Engineer: What surface of the target does this binder cover?

Analyst: A patch of strands rich in aromatic side chains, with the loops around it, on a cyclophilin TM1367-like domain-containing protein from Bacillota. All structures and binding outcomes here are computed, not measured.

Engineer: The target sequence, possibly one domain of the protein, is: MKKIQLQVNEHCLQAILYDTPAGQAIWDSLPISSKGNIWGEEIYFSIAADVNMENDTEIVEEGDLAYWPPGSAFCIFYGLTPVSAQGEIRPASAVEVVGKITDDFHRLKEVIGLPKVVVSRVD

The starting design, a two-helix minibinder of 68 residues, is: QYTLEDYREEHEMFRLRLRSVIEQYAKRLSSSGSASEKEVEAAAESISKLLKEFLERRKEFLEALESQ

This is the structural model for those sequences.
């Protein structure tokens, strides 16, 4: 398991990246600093990592970190997206889950606008 | 703070997200052979929210440029 920190404005959260090719590619590209885009209860932003998806899904869980190929984006899912239904959190289109938040993330729901996001390794 | 480069990036990411939402919705319609009124309304509401958010941020950005 690869330990990372997610900083979203003033909020700092512990998380992990899985030991998958996608998780490794993202890990190798850290640190990343970007402005995030909010879509419902999802923050996403493009990254430079060269990620080839092995396993994709159209359903995620709260706290999932994922890669979204259309925007080459790192995604942070912390609740329902606008297209979610019936107890399922649905991304805009298929993603690969690459990690998860291991901290309490409920305060991310207070974040608005274009937050500053920093993703970094924790040694 | 918010720069022209930030605007270009946000605009491109919004375009890609909107396209993906529309294509995913179209895929679901093709698979079912029809769509319920609920599904159509949910898709329309999702698209309307995305567009409204984009247009509001675009308006704010343009107003900020005029005041500089």

What does R57E do in the binder's second helix?

Analyst: Predicted binding is essentially unchanged. Arg57 lies against target Leu114, while glutamate finds no lasting partner. Contacts elsewhere shift both ways, and the starting design remains the running best.

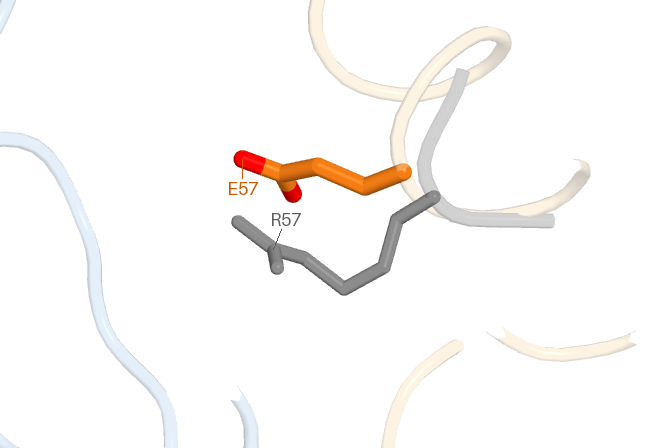
R57E, with the old side chain gray and the new one orange; target residues, otherwise blue, are too distant to be drawn. Throughout, dashed lines are the polar contacts of just the one model drawn; the description keeps to bonds found in a majority of the models.

Engineer: What about L16Q in the first helix with L50Y in the second?

Analyst: That variant ranks worse and is dropped. Binder Leu16 grazes target Trp68, Pro70 and Gly71, and Leu50 rests on target Trp39. The variant cannot be placed reliably, so its contacts are uncertain, and neither substitution can be singled out.

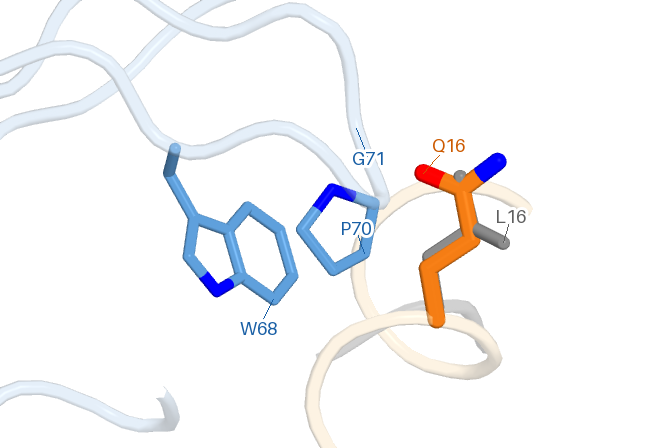
L16Q with target Trp68, Pro70 and Gly71.

Engineer: And Q24T, in the first helix?

Analyst: Predicted binding is improved, making this the running best. Gln24 hydrogen-bonds to target Glu58, whereas threonine bonds to the backbone of target Ala92. A shorter side chain may lose less freedom on bonding, though other contacts also change: binder Phe14 gains target Trp39, and binder Lys27 loses its salt bridge to Glu58.

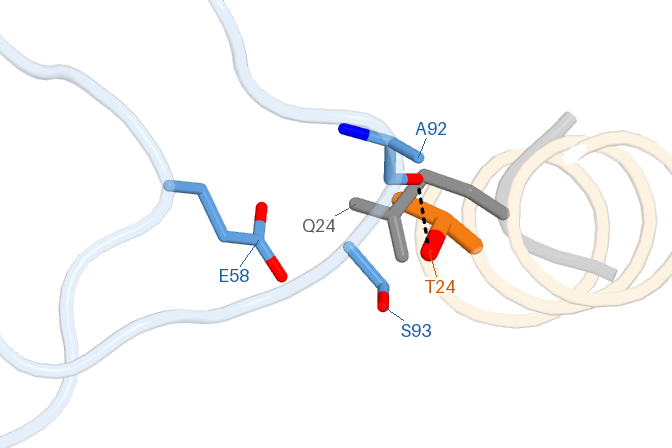
Q24T with target Glu58, Ala92 and Ser93.

Engineer: How does S46K fare in the second helix?

Analyst: It ranks better and is carried forward. Serine only brushes target Pro82 and Val83, while lysine hydrogen-bonds to the Pro82 backbone. Its length probably brings that loop within reach.

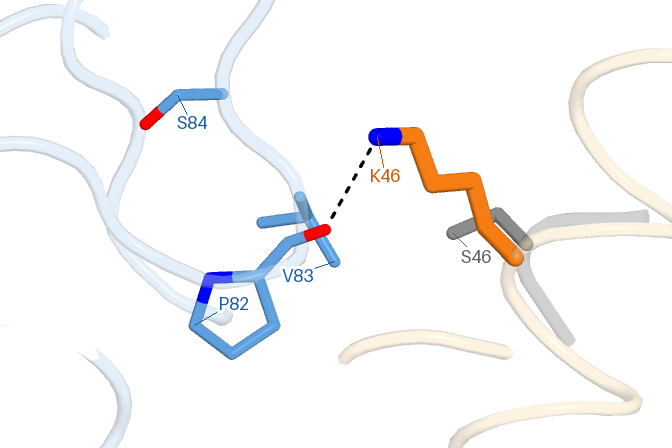
S46K with target Pro82, Val83 and Ser84.

Engineer: What happens with L16I and R17I together in the first helix?

Analyst: The pair is superior by the score, and both join the running best. Ile16 keeps leucine's contact with target Trp68 and adds Pro70. Ile17 stays against target Trp39, Tyr44 and Trp68, giving up arginine's contact with Ala92 and salt bridge to Glu42. Binder Lys46 also loses its Pro82 bond. Compact hydrophobic side chains plausibly suit this aromatic patch, but the credit cannot be divided.

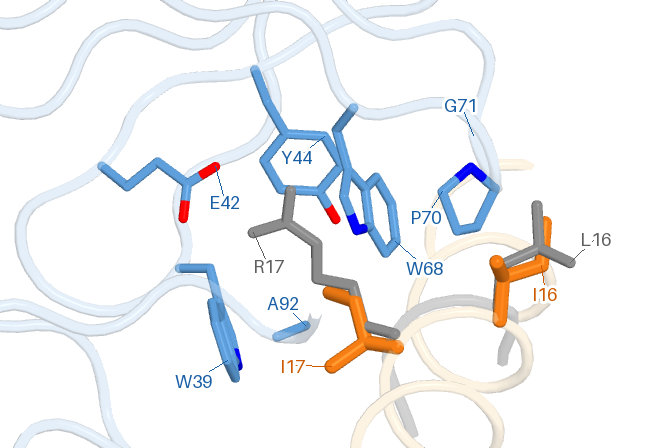
L16I and R17I with target Trp39, Glu42, Tyr44, Trp68 and Pro70.

Engineer: And V21A, a turn further along?

Analyst: Predicted binding is reduced, so valine stays. It nestles against target Val83 and Ala92, while alanine scarcely reaches Ala92, probably leaving a gap.

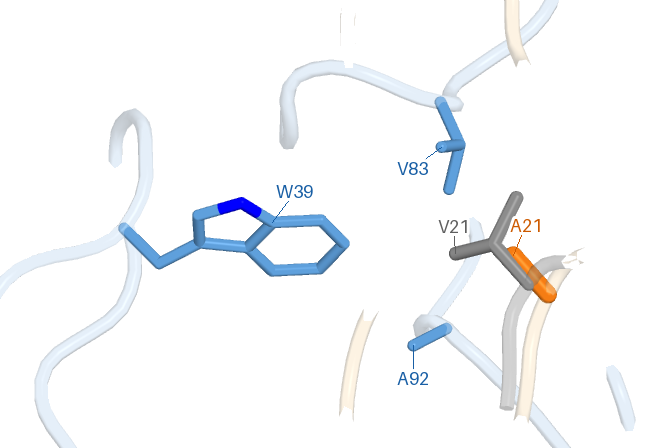
V21A with target Trp39, Val83 and Ala92.

Engineer: What does Y7I do, early in the first helix?

Analyst: It ranks far worse and is discarded. Neither side chain has a steady contact with the target, so the interface contacts do not explain the loss.

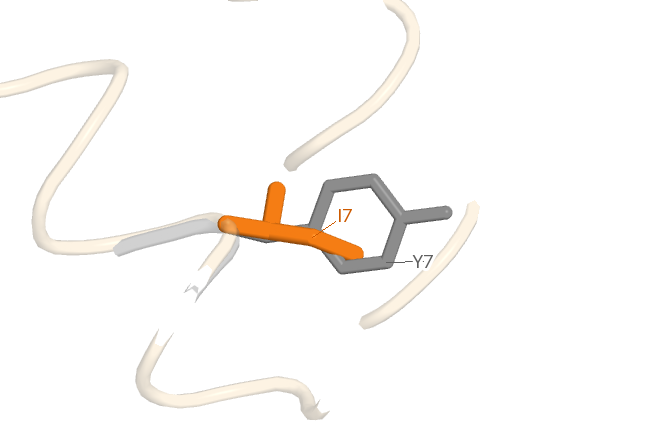
Y7I, with no target residue near enough to be drawn.

Engineer: How about I17Y?

Analyst: It is expected to hurt greatly, and Ile17 stays. Tyrosine still meets target Trp39, Tyr44 and Trp68, adds Ala92 and hydrogen-bonds to Glu42, while binder Asp6 loses its packing against target Lys35. The ring may crowd the site, or burying its hydroxyl may cost more than the bond repays.

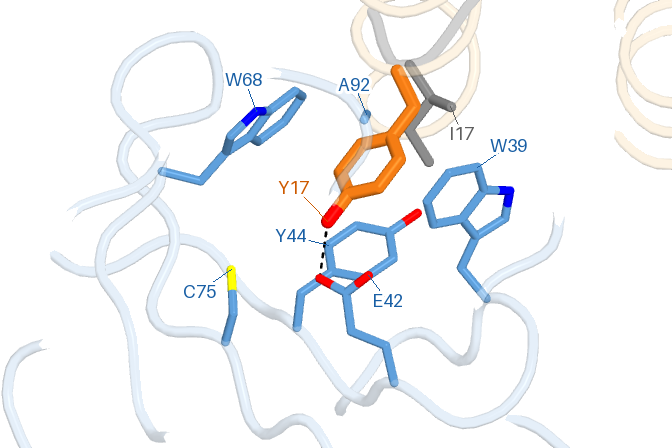
I17Y with target Trp39, Glu42, Tyr44, Trp68 and Ala92.

Engineer: What about S20A in the first helix with A64R in the second?

Analyst: This variant is far inferior by the score, so neither is kept. Residue 20 sits against target Ala92 either way, and residue 64 has no stable target contact in either form. The contacts leave the drop unexplained.

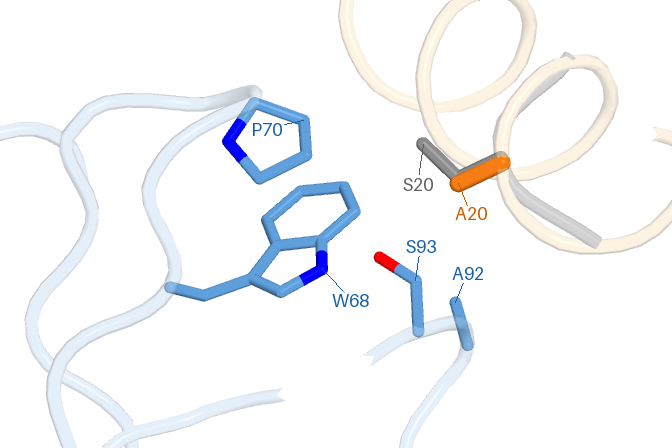
S20A with target Trp68, Pro70, Ala92 and Ser93.

Engineer: And V21A combined with K38E in the second helix?

Analyst: The combination ranks worse and is set aside. Ala21 again loses target Val83 and only skims Ala92, while neither Lys38 nor Glu38 engages the target. Since V21A also ranks worse alone, it may account for this.

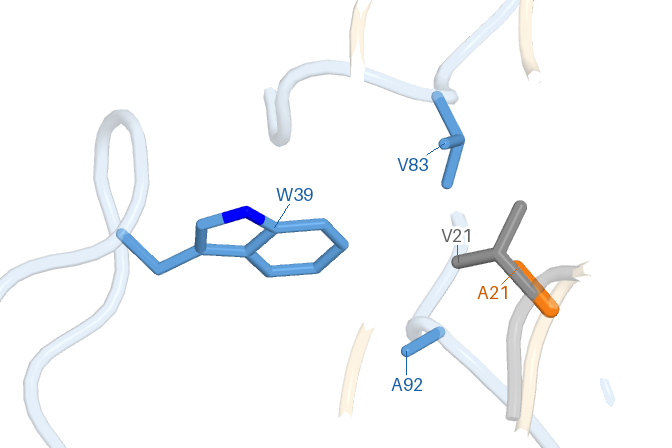
V21A with target Trp39, Val83 and Ala92.

Engineer: What comes of L50A?

Analyst: Predicted binding is sharply reduced, so leucine remains. It presses against target Trp39, which alanine hardly reaches. New contacts from binder Glu53 to target Pro82 and binder Arg57 to target Gly113 apparently cannot replace that hydrophobic cover.

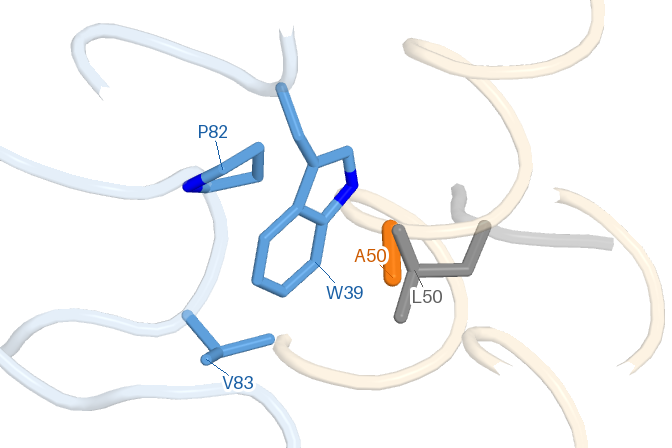
L50A with target Trp39, Pro82 and Val83.

Engineer: How do D6T in the first helix and E53R in the second fare?

Analyst: Together they rank far worse and are dropped. Thr6 keeps target Leu114 but loses aspartate's packing and salt bridge with target Lys35, and binder Phe14 leaves target Trp39. Residue 53 has no steady partner on the target before or after. The lost charge pair may matter, but this variant does not isolate it.

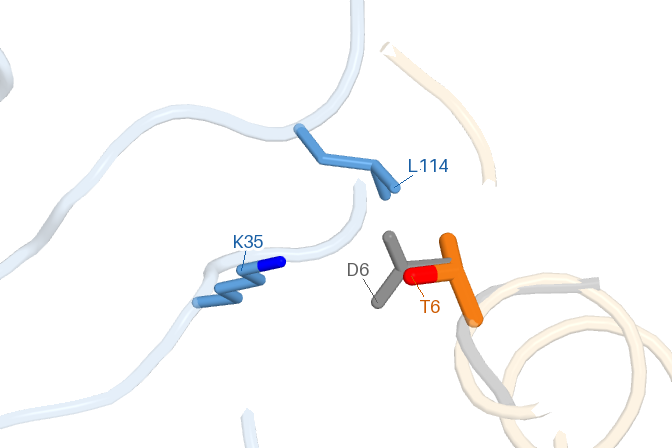
D6T with target Lys35 and Leu114.

Engineer: And E10D with S20A, both in the first helix?

Analyst: They are expected to hurt, so the running best stands. Asp10 sits more firmly against target Leu114 than glutamate does, and Ala20 retains target Ala92, but binder Asp6 loses its packing against Lys35 and Leu114. Both variants containing S20A lose ground, though it never appears alone.

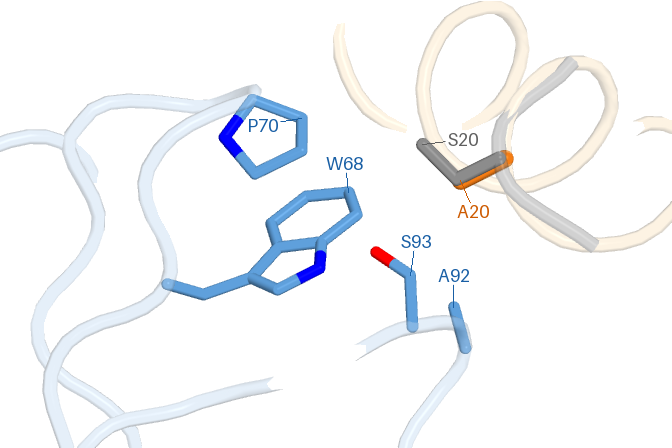
S20A with target Trp68, Pro70, Ala92 and Ser93.

Engineer: What does K46Y do?

Analyst: By the score it is far inferior, and lysine stays. In the running best, Lys46 hydrogen-bonds to the backbone of target Ser84; tyrosine instead leans on Val83. With serine also ranking lower, this loop seems to favor a long, flexible hydrogen-bond donor.

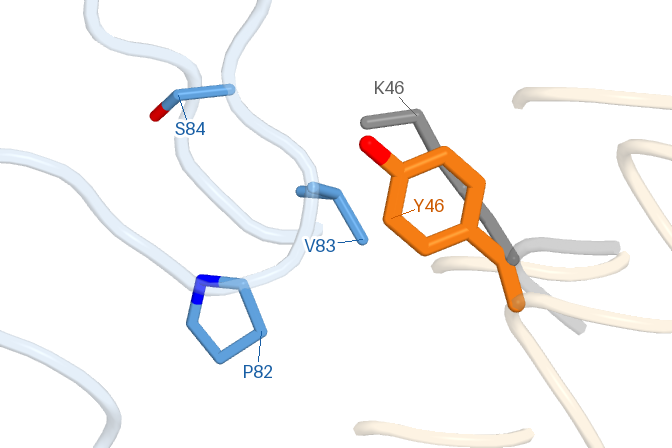
K46Y with target Pro82, Val83 and Ser84.

Engineer: What about D6W?

Analyst: It ranks worse, so aspartate is retained. Tryptophan touches target Leu114 but, like threonine, loses Lys35, which suggests that the salt bridge is useful.

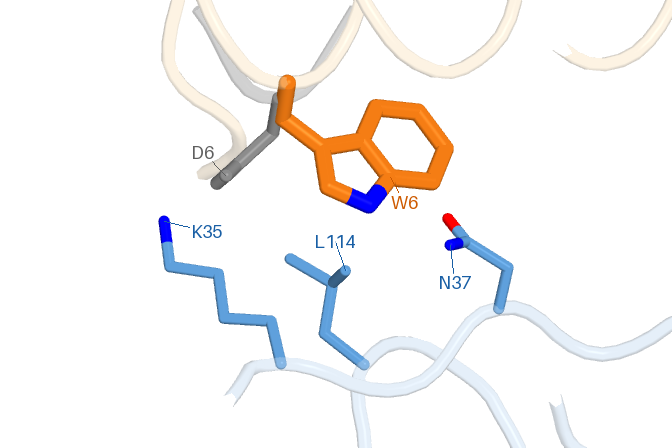
D6W with target Lys35, Asn37 and Leu114.

Engineer: And Y25A, in the first helix?

Analyst: Predicted binding is about the same, and the substitution is not adopted. Tyrosine only grazes target Val83 and alanine makes no lasting contact, so the ring probably contributes little.

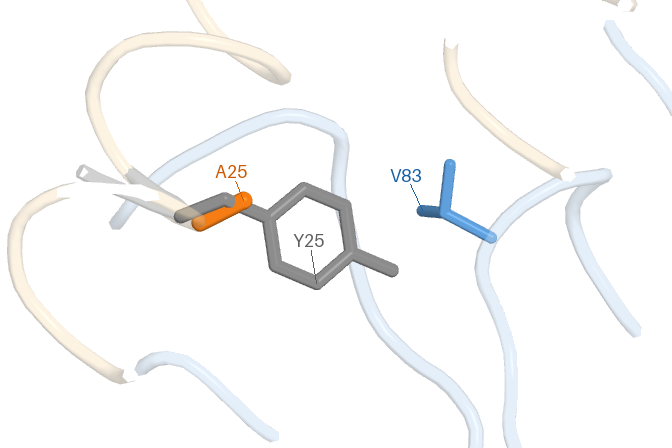
Y25A with target Val83.

Engineer: Which design is best overall?

Analyst: The one carrying L16I, R17I, Q24T and S46K. It ranks far better than the start, and its interface is confidently predicted. Its sequence is: QYTLEDYREEHEMFRIILRSVIETYAKRLSSSGSASEKEVEAAAEKISKLLKEFLERRKEFLEALESQ

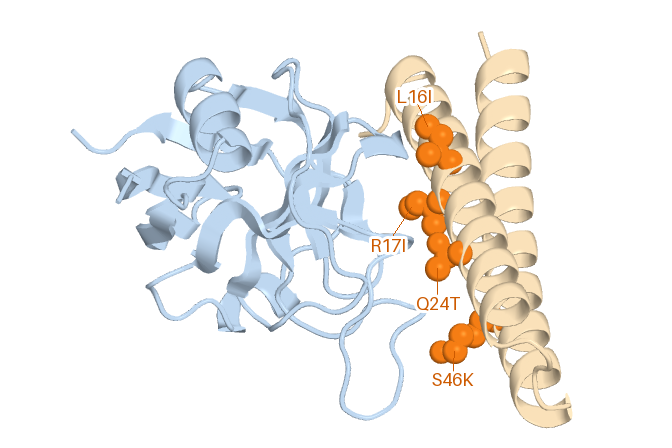
The whole final complex, with the target pale blue, the binder pale orange and the substituted side chains as orange spheres.

Engineer: What does this target want from a binder?

Analyst: The predictions favor a hydrophobic center. Binder Ile16 and Ile17, alongside Met13 and Phe14, cover target Trp39, Tyr44, Trp68 and Pro70. Binder Val21 fills the space by target Val83 and Ala92, and binder Leu50 adds cover for Trp39. Around that center they favor polar anchors: an acid at binder position 6 for target Lys35, threonine at 24 for the Ala92 backbone, and lysine at 46 for the backbone of the target loop from Pro82 to Ser84.

They disfavor shrinking binder residue 21 or 50 to alanine, placing tyrosine at 17 or 46, and giving up the acid at 6. Binder Tyr7 is also favored over isoleucine despite having no steady target contact. Extra contacts alone are a poor guide, since tyrosine at 17 touches more of the target than isoleucine does and ranks far worse.